The target is a DUF7079 domain-containing protein from Pseudomonas.

Target sequence: MTNYPPLSPEDKTKIRCALADAFVDTAVDYAYIARQIQGYDIALVEDIFFSEVTAVCHWNAQTPIPPIWTGFDDEWLEAEIEETLRARRESWLKRNIDKLLVVWWRFRFKSFWLEIKNTALD

Starting nanobody binder, numbered sequentially along the chain: QVQLQESGGGLVQPGGSLRLSCAASGFTSDRYLDSWVRQAPGEGREWVSSISSSSGRTYYADSVKGRFTIARDNVKNTLYLLMDSLKSDDTAVYYCARVDIPMGLLSWGQGTQVTVSS

The two are predicted to dock like this:
Amino acid sequence: MTNYPPLSPEDKTKIRCALADAFVDTAVDYAYIARQIQGYDIALVEDIFFSEVTAVCHWNAQTPIPPIWTGFDDEWLEAEIEETLRARRESWLKRNIDKLLVVWWRFRFKSFWLEIKNTALD
Amino acid sequence: QVQLQESGGGLVQPGGSLRLSCAASGFTSDRYLDSWVRQAPGEGREWVSSISSSSGRTYYADSVKGRFTIARDNVKNTLYLLMDSLKSDDTAVYYCARVDIPMGLLSWGQGTQVTVSS
Repeated sequence: MTNYPPLSPEDKTKIRCALADAFVDTAVDYAYIARQIQGYDIALVEDIFFSEVTAVCHWNAQTPIPPIWTGFDDEWLEAEIEETLRARRESWLKRNIDKLLVVWWRFRFKSFWLEIKNTALD
Repeated sequence: QVQLQESGGGLVQPGGSLRLSCAASGFTSDRYLDSWVRQAPGEGREWVSSISSSSGRTYYADSVKGRFTIARDNVKNTLYLLMDSLKSDDTAVYYCARVDIPMGLLSWGQGTQVTVSS
């Protein structure tokens, strides 16, 4: 257990929005993402990436039609993540299904995360 | 899986108005994002507007903000795009699209042609 202060709402938003850029239609700017997450616990950022951001954004990377969005709206992203977290708190079944999905997403999107992590650790 | 069908396109003079409709049928989860996307001749697809099923929040590209209005009728399961103050630059095929967020599925309609010409 670390002695880090809890993330502020502003820090959560910054991290979430930066990580969502990994799922955009255009070439991903990993250096930009890495700069935005610098100074935060990388294990915490990894958990946010797979458990929160991927849950809301993975569809853009999985479509059979070329993705057409060049970025996610910050207000939409925050609202959908908060609804996802609310659903997990309110339903034991949703919570456990999502645990299994996160295991799958950690496998499926491992290369996305490794590019971010390795760039940030440089 | 959801099926989407657009209608309401046509020929209109600059400054005119149109209402596009997109009828949805089939299955979608209760969390989805509905969008209008357009494609002008020889151009790539351009996002126009979106509406969230959960919050009802609406989102617009800068090129249409203040002129276009997205709306959804949940009883009819129909998405609308109200287009005002049309310009020649708005000429395109307009598609509706739905993302089923939990399932990660994107569905497209077949499109409806909008032509703004004097």

Every structure and binding outcome here is computed, and none comes from a measurement.

If V99→W and M103→S are made together in the starting binder, binding is predicted to suffer. Both sit in CDR3, where V99 rests against target W59 and M103 only grazes target H58. The candidate has no reliable bound model. Tryptophan may be too large for the space valine fills, though either substitution could be responsible.

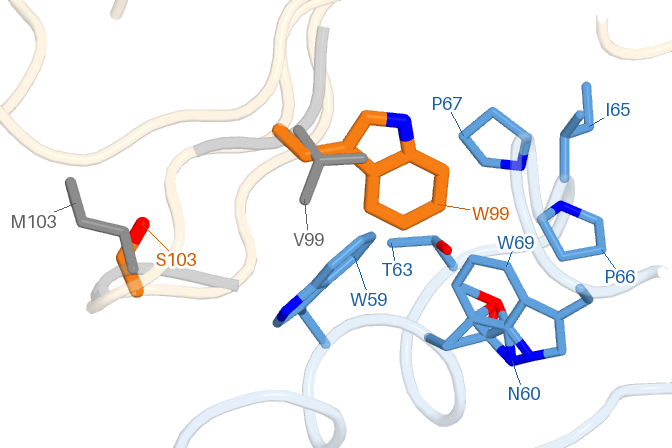
V99→W and M103→S near target W59, T63 and W69, with old side chains in gray, new ones in orange and target residues in blue. These views use one predicted model apiece and draw its polar contacts as dashes; some don't hold up in repeat predictions, and the text doesn't count them.

S52→M, in CDR2, seems to hurt predicted binding. The serine hydrogen-bonds to target E80, and with methionine the binder cannot be placed with confidence. A longer side chain with no hydroxyl plausibly fits this polar spot poorly. The starting design remains the current lead.

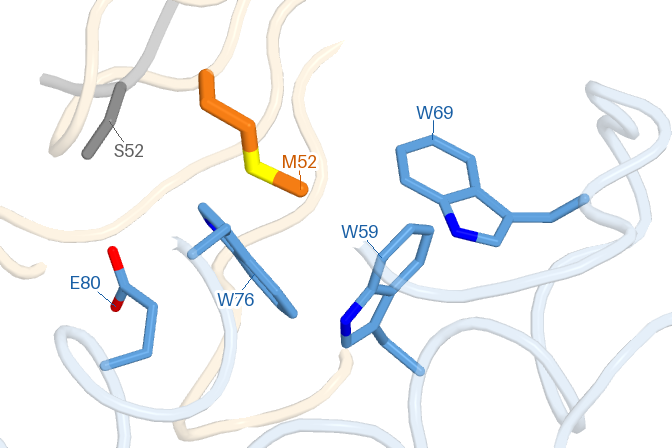
S52→M with target W59, W69, W76 and E80.

With S35→K and R57→K, predicted affinity worsens. Binder S35, in CDR1, has no consistent partner, while R57, in CDR2, forms a salt bridge with target E75. Lysine keeps the charge at 57 but adds charge and length at 35. Without a dependable model of the complex, the two effects cannot be separated.

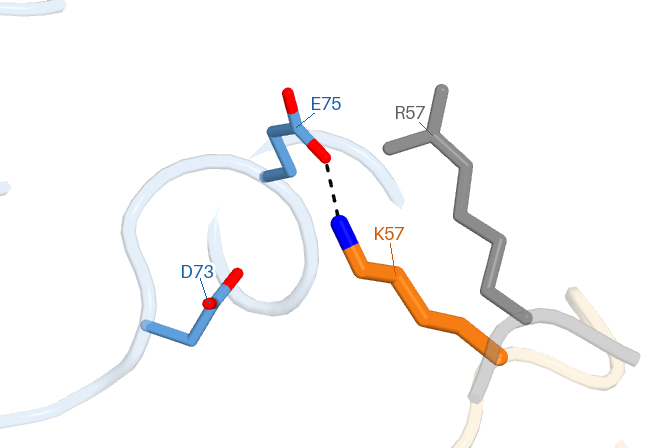
R57→K beside target D73 and E75.

The binder is changed by S35→Y and S52→R, and modelled binding is impaired. Arginine could in principle pair with target E80, the hydrogen-bond partner of binder S52, but no convincing bound arrangement emerges. Replacing two small serines with large residues may crowd the interface.

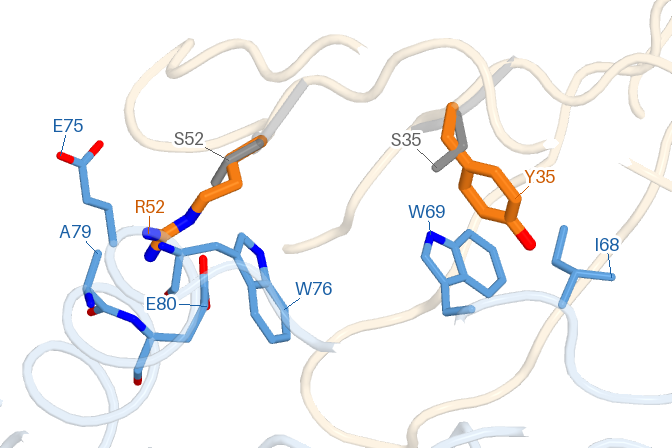
S35→Y and S52→R laid onto the current lead's pose, near target I68, W69, W76 and E80.

The candidate with S52→R and V99→W is expected to bind less strongly. It alters both the hydrogen bond to target E80 and the nonpolar contact with target W59, and its placement is uncertain. Each substitution has now lost in two different pairings, which suggests limited room at these sites without proving it for either.

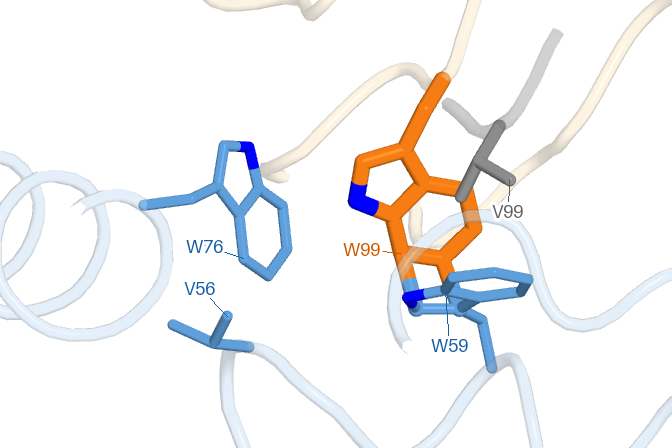
V99→W among target V56, W59 and W76.

If L33→I and V99→F are combined, predicted binding is compromised. Binder L33, in CDR1, lies against target W76, and binder V99 against target W59. Isoleucine moves a branch point without adding volume, whereas phenylalanine adds a whole ring. Bulk at 99 is thus the likelier cause, although there is no trustworthy complex to check.

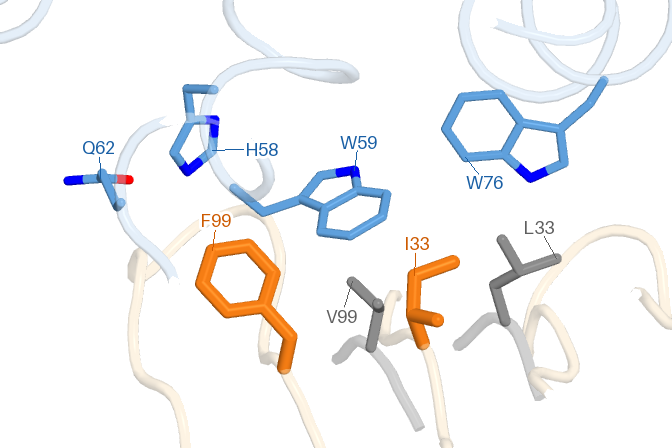
L33→I and V99→F with target H58, W59, Q62 and W76.

The CDR2 pair S50→V and Y59→L appears to weaken modelled binding. Binder S50 brushes target W69, and binder Y59 lies across target D73 and W76. Both hydroxyls and a flat ring give way to branched nonpolar groups, which may match this partly polar surface less well. The new contacts cannot be established.

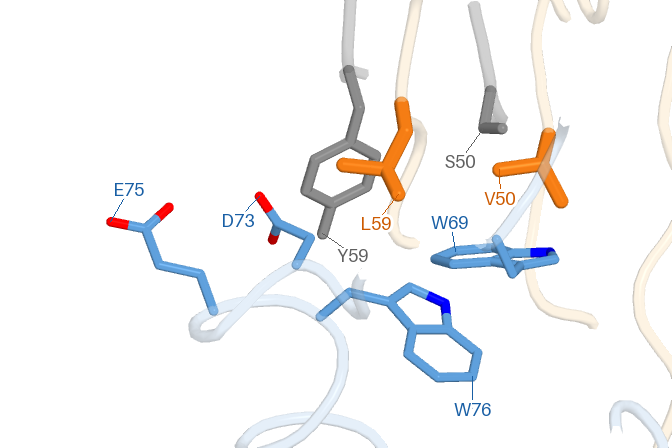
S50→V and Y59→L near target W69, D73 and W76.

With M103→F alone, predicted affinity improves. Where methionine only skimmed target H58, phenylalanine settles against target L101. Its CDR3 neighbours gain too: binder I101 and P102 form backbone hydrogen bonds to target H58, and I101 also meets target W59. The rigid ring probably anchors the loop on a hydrophobic patch of helix. This candidate becomes the current lead.

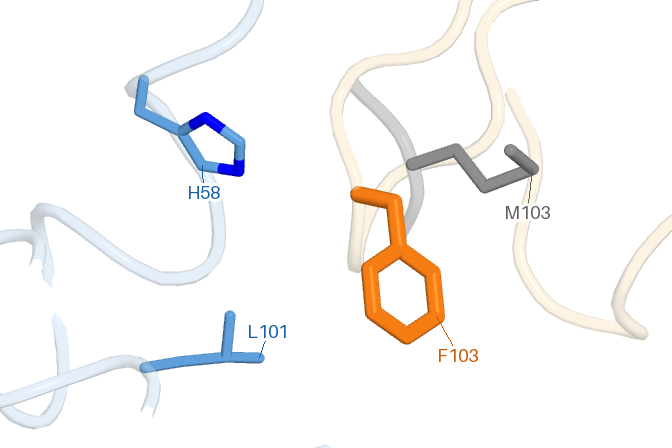
M103→F with target H58 and L101.

The current lead is changed by G104→I, and a large loss of predicted binding follows. This CDR3 glycine lightly touches target H58 and W59, and the isoleucine version finds no credible bound position. The loop may need glycine's backbone freedom, or may have no room for a side chain.

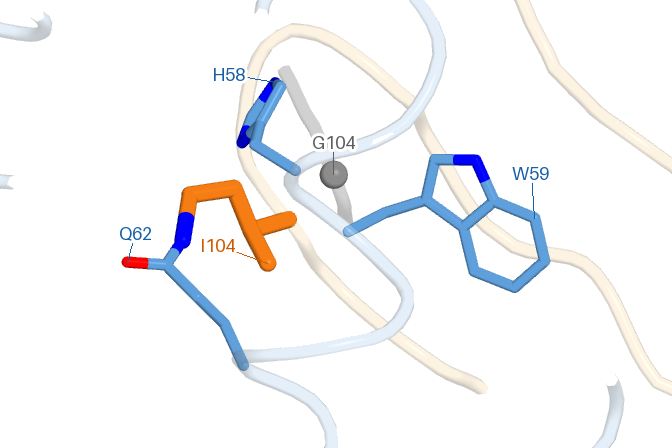
G104→I beside target H58, W59 and Q62.

The R31→N candidate is predicted to bind far less strongly. In CDR1, R31 forms a salt bridge with target E80, hydrogen-bonds to the E80 backbone and to target T84, and leans on target E83, though it also lies near the like charge of target K94. Short, neutral asparagine probably cannot span this network, and its complex is poorly defined.

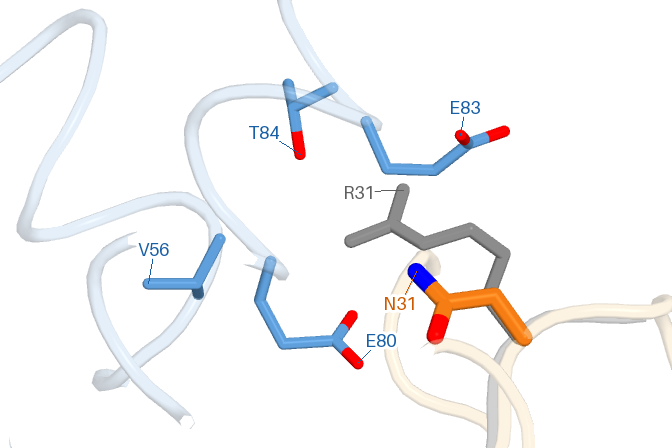
R31→N laid onto the current lead's pose, with target E80, E83 and T84.

If Y59→M and V99→F are made, binding is expected to fall sharply. Binder Y59 covers target W69, D73 and W76 in the current lead, while binder V99 still meets target W59. The candidate cannot be positioned reliably. Losing a broad ring at one site and forcing one into the other could each contribute.

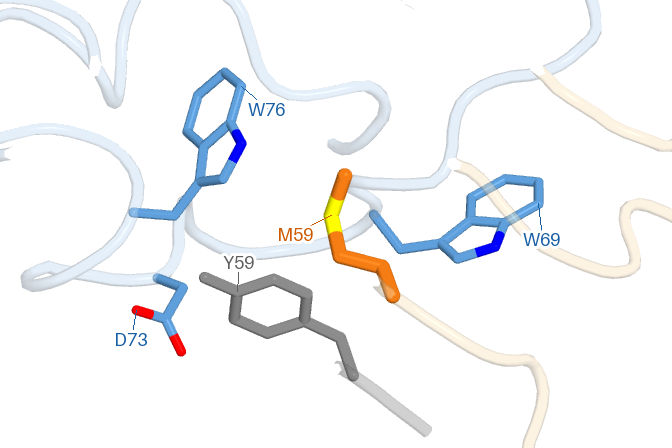
Y59→M with target W69, D73 and W76.

Together, R31→H and R57→H seem not to matter for predicted binding. Binder H31 keeps only a hydrogen bond to target E80, and H57 gives up the salt bridge to target E75 for a faint touch on target A79. These thinner contacts do not explain the even result, though relief from repulsion by target K94 might compensate. Neither arginine appears indispensable, but the pair is not carried forward.

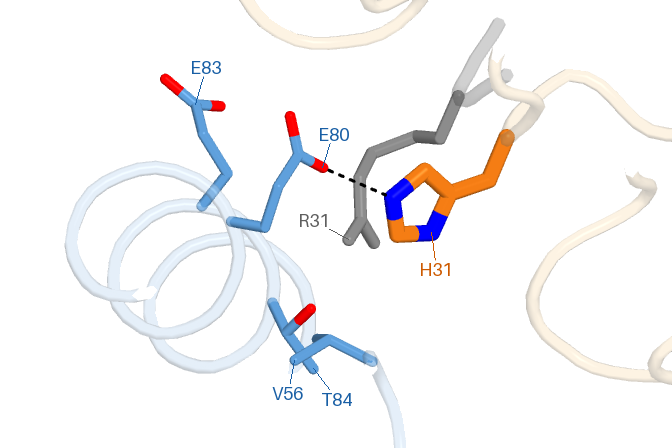
R31→H near target E80, E83 and T84.

With L33→D and Y59→V, predicted affinity worsens greatly. Binder L33 lies against target W59 and W69 in the current lead, so aspartate would bring a charge into an aromatic patch where shedding water is costly. Valine at binder 59 also offers much less surface than tyrosine. Both are plausible causes, and no firm bound model distinguishes them.

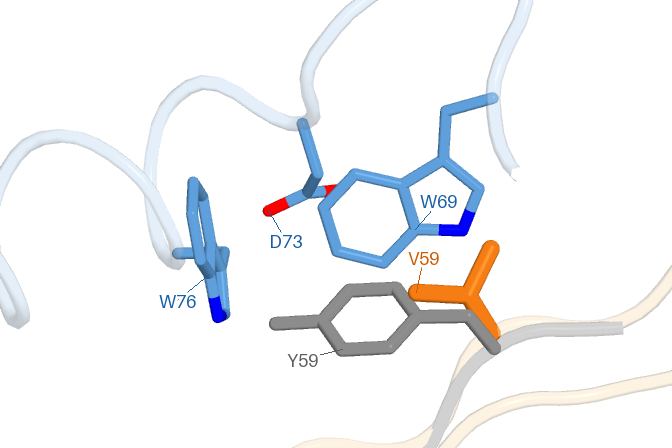
Y59→V laid onto the current lead's pose, beside target W69, D73 and W76.

The binder takes S35→N and V99→L, and modelled binding is severely impaired. Its S35 just reaches target I68, and its V99 sits against target W59. Both substitutions keep their chemical class while growing slightly, yet the binder no longer has a clear placement. The fit may be tight at one or both sites.

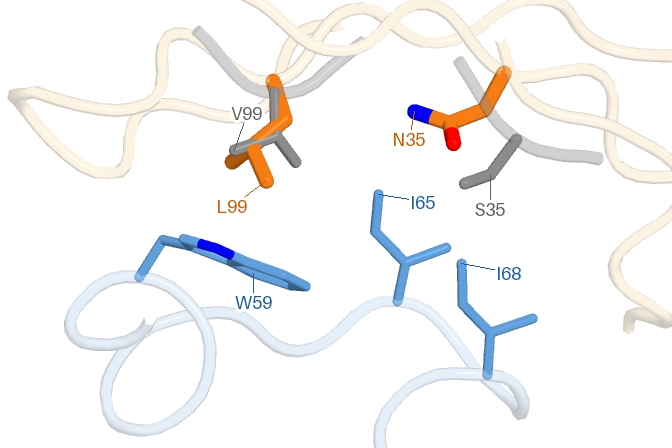
S35→N and V99→L with target W59, I65 and I68.

The candidate with R31→Y and S55→G is expected to bind much less strongly. Its contacts are unresolved, but tyrosine may be too bulky to meet target E80 as arginine or histidine does. In CDR2, S55 has only a glancing contact with target A79, so any harm from glycine might come from loosening the loop.

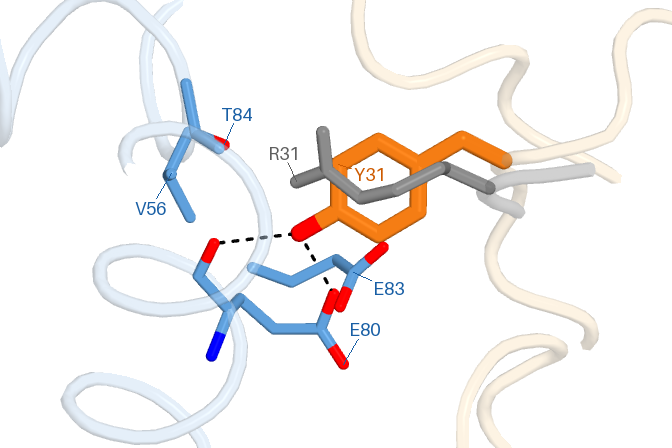
R31→Y with target V56, E80, E83 and T84.

If L33→I and L106→F are made, predicted binding improves. Binder I33 keeps target W59 and W69 and adds W76, a good setting for a compact nonpolar residue. In CDR3, F106 keeps target T63 and trades I65 for P64 and I68 along the target's proline-rich loop. CDR2 adjusts as well: S52 moves its hydrogen bond from target E80 to W76, R57 gains a salt bridge to target D73, and Y59 hydrogen-bonds to D73 while leaving W76. A closer hydrophobic fit is the likely reason, but neither substitution can be credited alone. Both join F103 in the current lead.

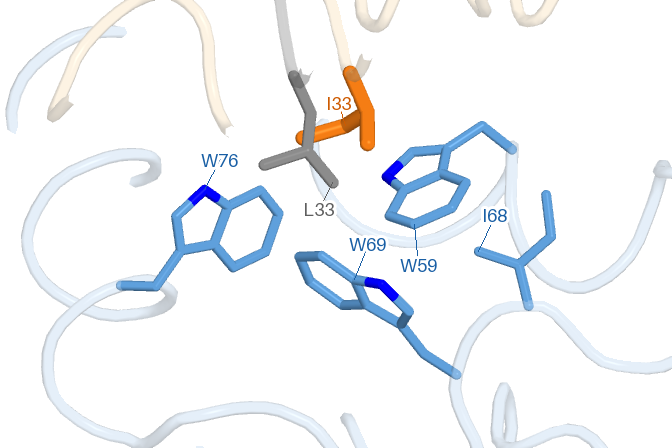
L33→I among target W59, I68, W69 and W76.

S55→T with R57→Y seems to help predicted binding. Binder T55 presses against target W76, which serine hardly reached. Binder Y57 lies along target E75 and W76, giving up arginine's salt bridges to D73 and E75, and the binder's framework V37 picks up target P66. Covering W76 may be worth more here than pairing exposed charges. The two substitutions enter the current lead together.

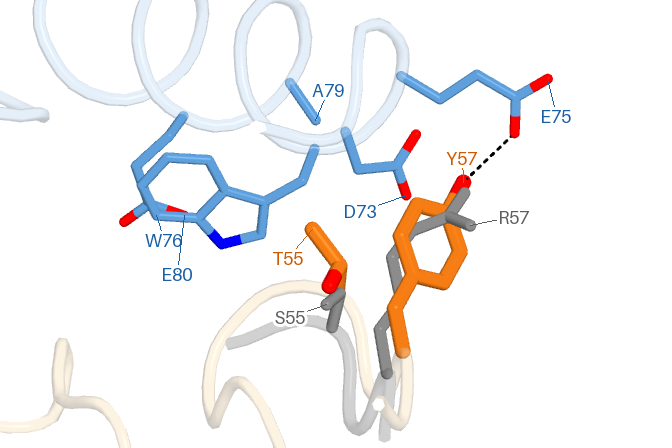
S55→T and R57→Y near target D73, E75 and W76.

With R31→K and Y57→N, predicted affinity drops steeply. Lysine keeps the charge but makes only a salt bridge to target E83, losing arginine's bonds to target E80 and T84. Asparagine scarcely reaches target D73 and W76, and binder V37 loses target P66. Both sites lose contacts, so the cost is probably shared.

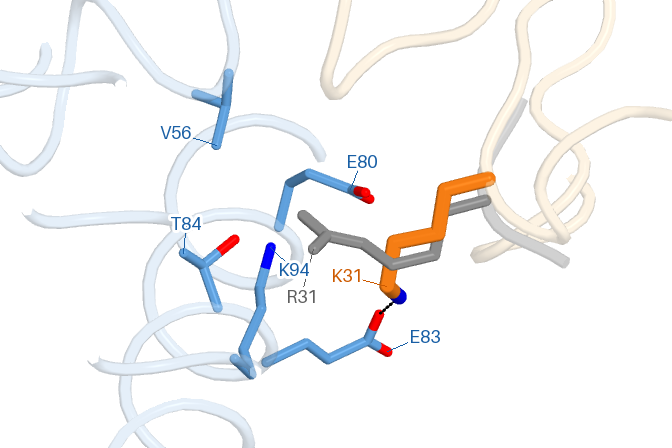
R31→K with target E80, E83, T84 and K94.

The current lead is changed by R31→T and S52→N, and predicted binding is heavily impaired. Threonine is probably too short for arginine's network around target E80 and T84, while asparagine may crowd the spot where binder S52 hydrogen-bonds to target W76. No reliable complex is available to confirm either reading, and neither substitution is kept.

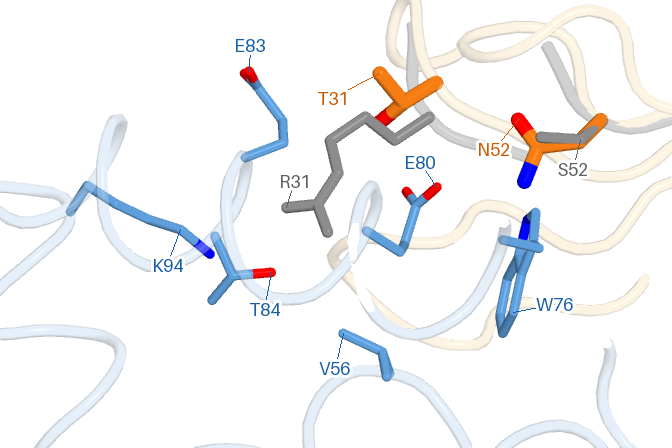
R31→T and S52→N laid onto the current lead's pose, near target W76, E80 and T84.

The best design overall carries L33→I, S55→T, R57→Y, M103→F and L106→F. It is predicted to bind far better than the start, and its interface is modelled with confidence.

Its sequence: QVQLQESGGGLVQPGGSLRLSCAASGFTSDRYIDSWVRQAPGEGREWVSSISSSTGYTYYADSVKGRFTIARDNVKNTLYLLMDSLKSDDTAVYYCARVDIPFGLFSWGQGTQVTVSS

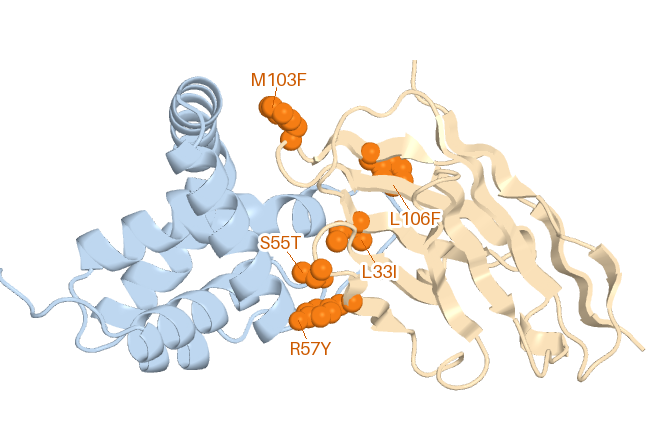
The whole final complex, with the target in pale blue, the binder in pale orange and side chains that differ from the start as orange spheres.

The predictions favor a binder that fits closely around the target's tryptophans W59, W69 and W76. Compact branched residues suit binder positions 33 and 99. In CDR2, serines at 50 and 52 hydrogen-bond to target W69 and W76, while T55, Y57 and Y59 cover those rings and the nearby acidic residues. In CDR3, the favored design sets phenylalanine at 103 against target I97 and L101, and phenylalanine at 106 against target T63 and P64, with the backbone of binder 101 and 102 bonded to target H58. Binder framework residues V37, R45 and W47 line the target loop from I65 to W69. The main polar anchor is target E80, held by binder S54 and R31, with histidine tolerated at 31 in the one pairing tried.

The predictions argue most directly against methionine at binder 52, asparagine at 31 and isoleucine in place of G104. They also disfavor every candidate that enlarges binder S35, S52 or V99, removes the ring of Y59 or puts a charge at 33, although most of that evidence comes from paired substitutions. Added bulk is favored where it reaches open nonpolar surface on the target, while the small residues in the middle of the interface are best kept small.